Designing a minibinder for a bacterial deaminase-reductase domain

The target is a bacterial bifunctional deaminase-reductase C-terminal domain-containing protein from the Terrabacteria group.

Target sequence: MSKVIIDITMSLDGFVTGPNDGPGNGLGDGGKVLHEWVYHPTPDDLKLLVEEPQQRLGSCVLGRRTFDIANTAWGDQPPFGPSTVFVLTHRPHDTLERGPTTFVFVTDGLHRALALARASAAGKDVMLMGADVSQQALKAGLVDELEIHVAPLLLGAGRPLFAHIGGPVPLERLRVIPTPAATHLRYRVVKAGDTSQGAPHV

Starting binder: SIEKFVNNFWFPVDMQIGAEPTKEVRELQMEIAKKAKEKGEKDPSKVKLSKEDIEKLDEDEKALYKVFLIALDKEMNK

The structures here are computed, so every effect on binding is a prediction rather than a measurement.

Problem: Is the binder's F5I variant predicted to be worse at binding than the parent sequence, meaning the best design so far?

Solution: Yes, far worse. Binder F5, in helix 1, only grazes target Q54. Isoleucine keeps no steady contact, and binder F11 loses target V50. The aromatic ring may help seat the helix.

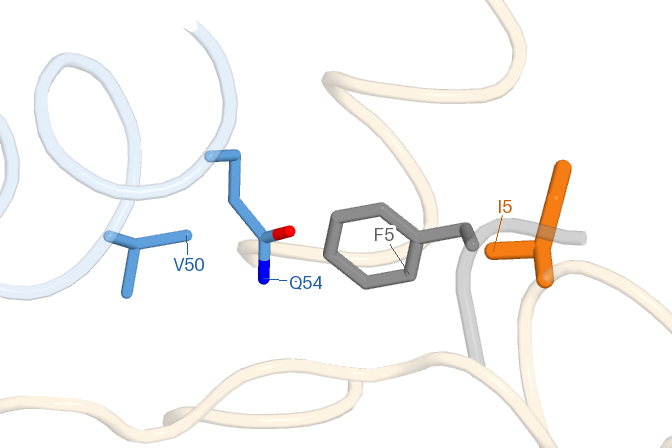
F5I near target V50 and Q54, with the old side chain gray, the new one orange and target residues blue. Only one of the repeated predictions is pictured each time, with dashes for its possible hydrogen bonds; the description keeps to bonds found in a majority of the models.

Problem: Would you expect L64W to loosen the binder's hold?

Solution: Yes, the predicted hold loosens greatly. Binder L64, in helix 4, rests against target Y39. With tryptophan, the binder cannot be placed reliably, suggesting that the large ring does not fit.

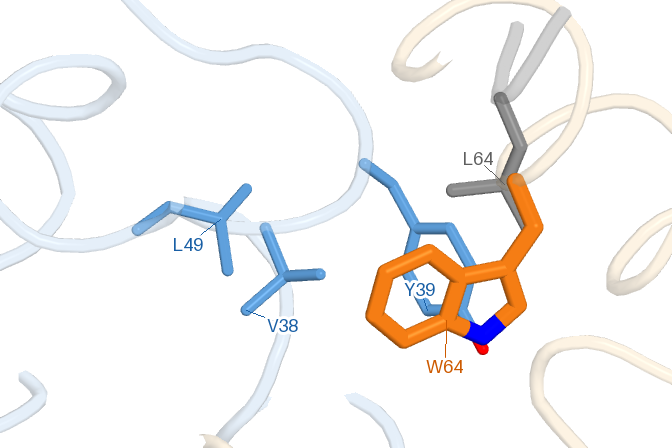
L64W near target V38, Y39 and L49.

Problem: Does P12Y/D14S/Q16R outperform the parent sequence in predicted binding?

Solution: Yes, it outperforms, and becomes the parent sequence. The binder shifts position as helix 1 changes. Y12 keeps proline's contact with target P53 and adds L57 and M127. Position 14 leaves target I8 and brushes W74. Where glutamine skimmed target M129, R16 forms a salt bridge with D7, a backbone hydrogen bond to H35 and packing against W37. Charge pairing and removing a helix-disrupting proline could both help, but their effects are not separated.

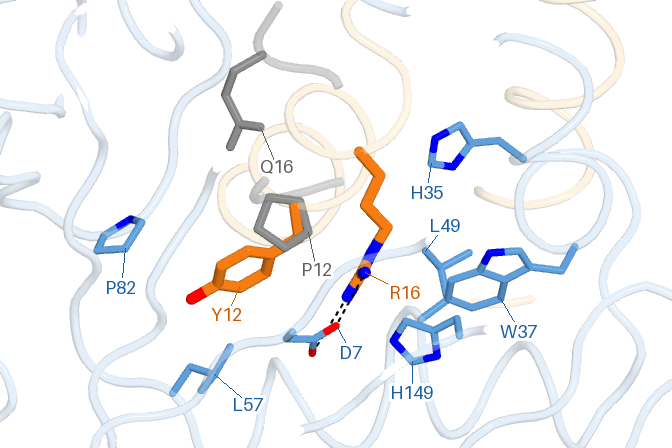
Q16R and P12Y near target D7, H35, W37 and L57, with the old binder laid onto the new pose.

Problem: Could M15A/I17Q/K74S give a tighter predicted hold?

Solution: No, a much looser one. In helix 1, binder M15 lies against target W74 and M129, while alanine hardly reaches M129. Q17 keeps isoleucine's contacts with target H35 and V38 and adds a backbone hydrogen bond to H35, but loses Y39. In helix 4, S74 gives up the salt bridge to target E51. Lost hydrophobic packing is a plausible cause, though no substitution can be singled out.

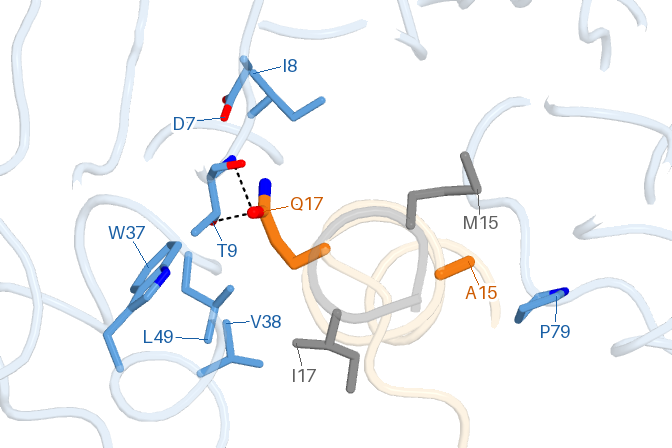
I17Q and M15A near target W37, V38 and L49, with the old binder laid onto the new pose.

Problem: Would ordering P21A give me a better binder, going by the predictions?

Solution: Yes, a better binder, and it is carried forward. Binder P21, in helix 2, has no steady target contact, and alanine just brushes target Y39. Binder A19 gains packing on target W74, while binder K4 no longer sits close to the like-charged target K124. Alanine may let the backbone settle more favorably.

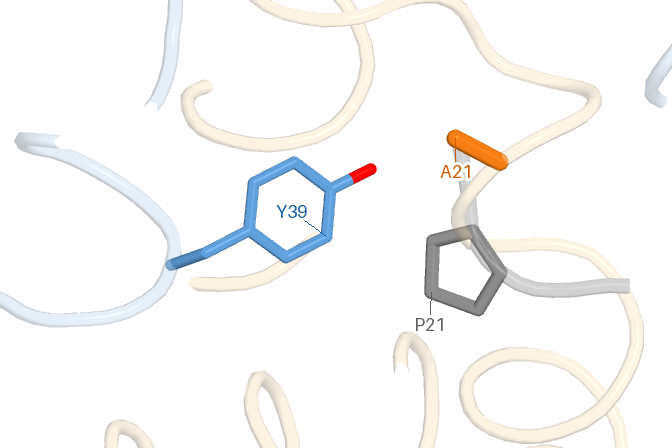
P21A near target Y39, with the old binder laid onto the new pose.

Problem: Would N7Y/I17S/A19W be expected to bind better or worse than the parent sequence?

Solution: Worse. In helix 1, Y7 adds target P100 to asparagine's contact with F80, and in helix 2, W19 adds target A70 to alanine's contact with W74. However, S17 keeps target Y39 while losing H35 and V38. The added aromatic contacts may not repay that loss, or may bring strain of their own.

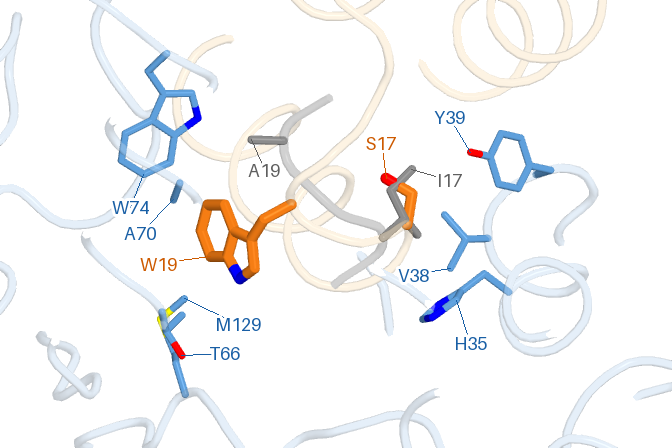
A19W and I17S near target H35, V38, Y39, A70 and W74.

Problem: Is Y12L predicted to be worse at binding than the parent sequence?

Solution: No, it is better, and becomes the parent sequence. Tyrosine lies against target L57 and M127, whereas leucine sits on P53. The contacts alone do not explain the gain, but a smaller, helix-friendly side chain may fit this nonpolar patch more easily.

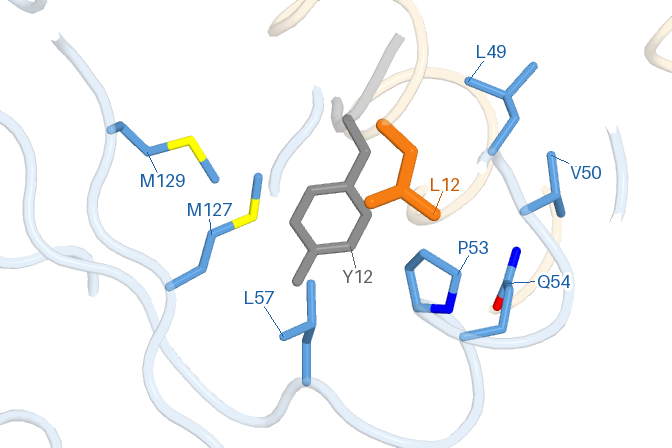
Y12L near target P53, L57 and M127.

Problem: Would you expect F9L/L12F/M30L to loosen the hold?

Solution: Yes, it is predicted to loosen. In helix 1, position 9 still meets target V50, and F12 adds target Q54 to P53, while binder F5 loses Q54. In helix 2, L30 drops methionine's contacts with target Q77 and P79. A ring at position 12 may compete with F5, but this design cannot establish that.

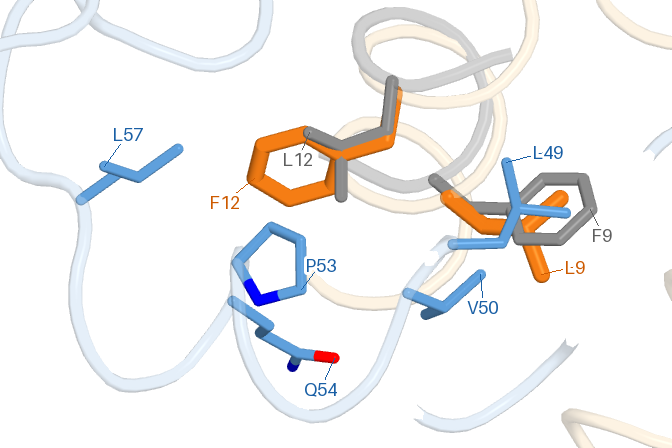
L12F and F9L near target V50, P53 and Q54.

Problem: Does E27W/A71F/K74Y outperform the parent sequence in predicted binding?

Solution: No, it underperforms by a wide margin. In helix 2, W27 loses glutamate's faint contacts with target W74 and Q77. In helix 4, F71 packs against target V50, which alanine only grazes. Y74 trades the salt bridge to target E51 for a hydrogen bond and leaves L46. The new rings may be too bulky, although the contacts show no clear culprit.

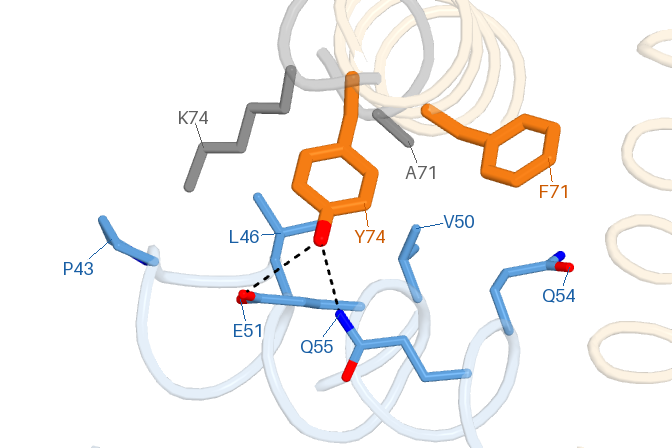
K74Y and A71F near target L46, V50 and E51.

Problem: Could M30A give a tighter predicted hold?

Solution: No, the hold stays similar, and the parent sequence is kept. Alanine loses methionine's packing on target Q77 and P79, while binder F5 gains contacts with target V50 and Q54. Methionine here seems dispensable.

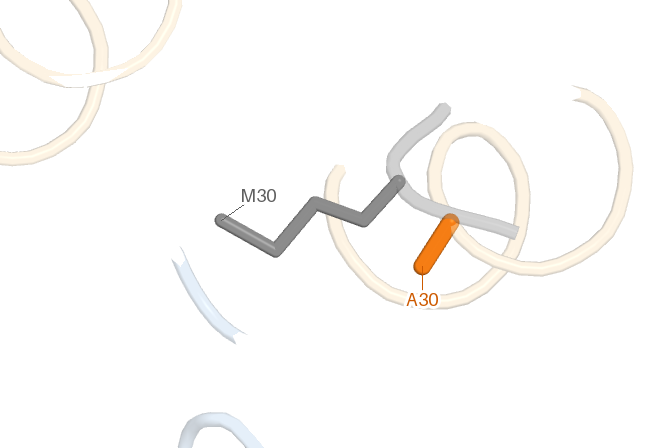
M30A, with the old binder laid onto the new pose and no target residue close enough to draw.

Problem: Would ordering I70E give me a better predicted binder?

Solution: No, an equivalent one, so it is not kept. Binder I70, in helix 4, rests on target L46, and glutamate merely brushes P41 and L46. Tolerance of a charge suggests that this position lies at the interface's edge.

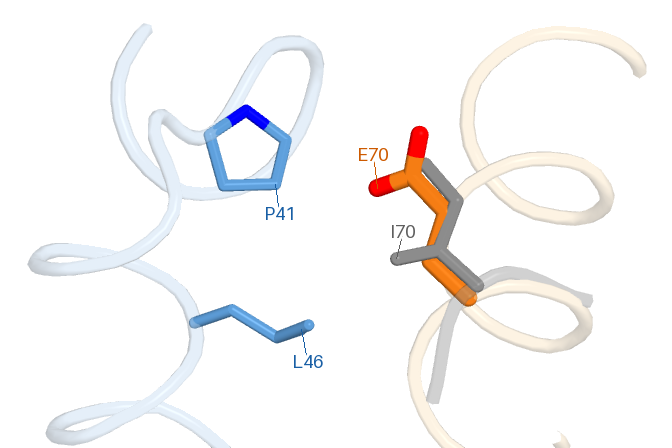
I70E near target P41 and L46.

Problem: Would I2L/I32A/K74G be expected to bind better or worse than the parent sequence?

Solution: Better, and all three substitutions are carried forward. Binder positions 2 and 32, in helices 1 and 2, have no steady target contact before or after. G74 gives up both target L46 and the E51 salt bridge, so that bridge is evidently not essential. Binder F5 gains target V50 and a backbone hydrogen bond to Q54, and binder F11 trades target P79 for V85. The benefit may be indirect, and its source is unresolved.

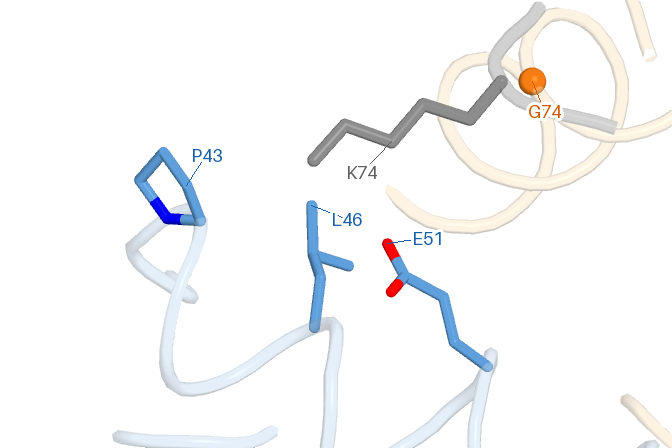
K74G near target P43, L46 and E51.

Problem: Is I17V predicted to be worse at binding than the parent sequence?

Solution: No, it is equivalent, and I17 stays. Valine preserves the packing on target H35, V38 and Y39, so a slightly shorter branched side chain appears sufficient.

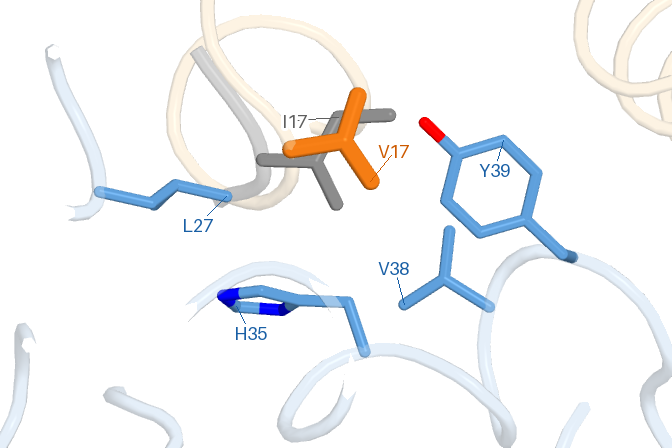
I17V near target H35, V38 and Y39.

Problem: Would you expect I17W to loosen the hold?

Solution: Yes, the modeled hold loosens. Tryptophan keeps target H35 and V38, reaches W37 and L49 and hydrogen-bonds to T9, but loses Y39. Neighboring binder R16 loses its backbone hydrogen bond to H35 and its packing on W37. The ring seems to gain contacts at its neighbor's expense.

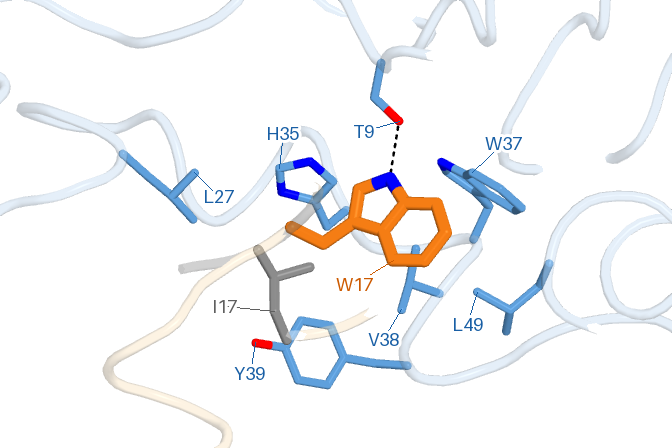
I17W near target T9, H35, W37, V38, Y39 and L49.

Problem: Does W10Y outperform the parent sequence in predicted binding?

Solution: No, they perform alike, and W10 stays. Neither ring at this helix 1 position contacts the target steadily, which probably explains the tolerance.

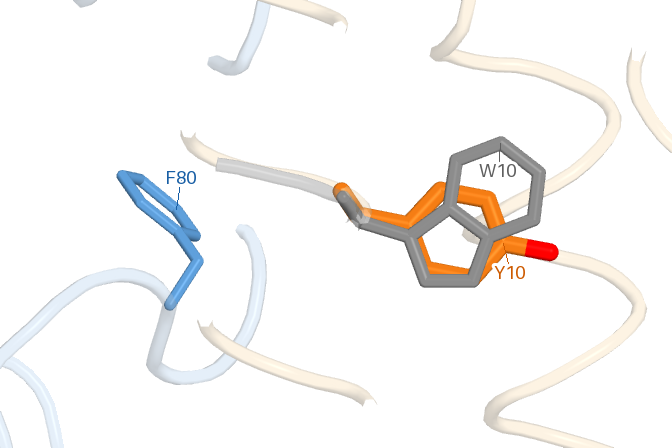
W10Y near target F80.

Problem: Could R16K give a tighter predicted hold?

Solution: No, the hold stays similar, and R16 remains. Lysine preserves the salt bridge to target D7, the backbone hydrogen bond to H35 and the packing on W37, and adds L49. Either long, positive side chain seems to serve.

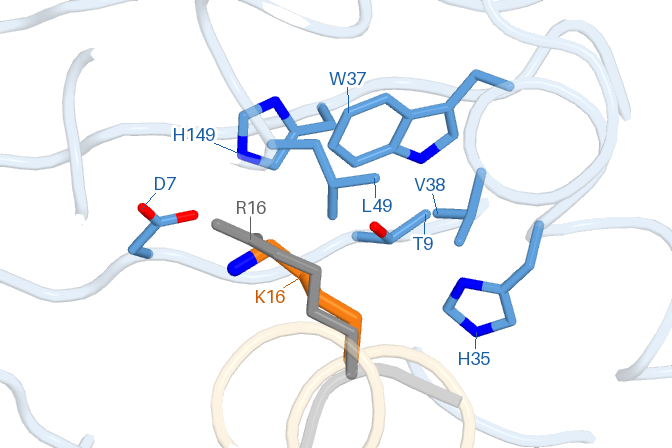
R16K near target D7, H35, W37 and L49.

Problem: Would ordering L12V/R16F/E20Y give me a better predicted binder?

Solution: No, an equivalent one, so the parent sequence stands. V12 keeps target P53 but loses L57. F16 gives up the salt bridge, retains the backbone hydrogen bond to target H35 and packs against D7, I8, W37, L49 and H149. In helix 2, Y20 keeps target A73 and swaps a hydrogen bond to the G24 backbone for packing on I69. Added packing may offset the lost polar interactions.

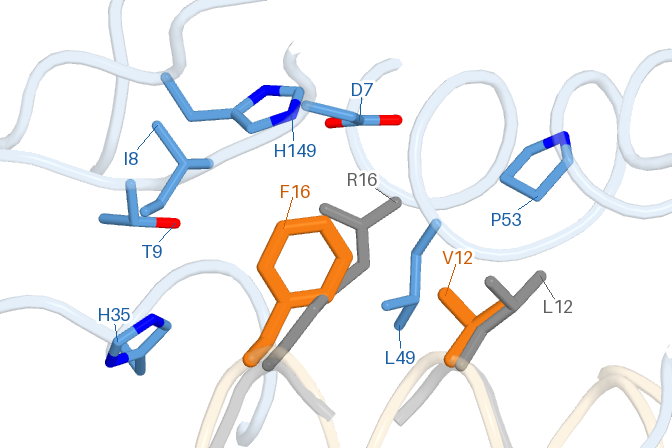
R16F and L12V near target D7, I8, H35, P53 and H149.

The best design overall carries I2L/P12L/D14S/Q16R/P21A/I32A/K74G. It is predicted to bind far better than the starting binder, with a confidently modeled interface.

Final binder: SLEKFVNNFWFLVSMRIGAEATKEVRELQMEAAKKAKEKGEKDPSKVKLSKEDIEKLDEDEKALYKVFLIALDGEMNK

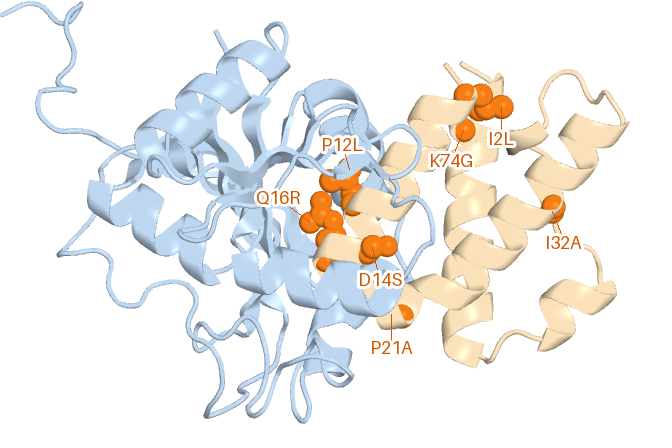
The final complex, with the target pale blue, the binder pale orange and side chains that differ from the start as orange spheres.

The predictions favor an interface carried by hydrophobic side chains on binder helix 1. F5 meets target V50 and Q54, F11 nestles among C60, W74, F80, P82 and V85, and M15 lies against L62, W74 and M129, although F11 and M15 are never tested alone. Position 12 prefers leucine to tyrosine beside target P53 and L57. Position 17 suits isoleucine or valine against target H35, V38 and Y39. Position 16 suits arginine or lysine paired with target D7, though phenylalanine is tolerated alongside other substitutions.

Elsewhere, the predictions favor alanine over proline at binder position 21 and keeping L64 against target Y39, while positions 10, 30 and 70 tolerate the changes tried. They argue against isoleucine at position 5, tryptophan at 17 or 64, and assuming that more contacts mean a tighter hold.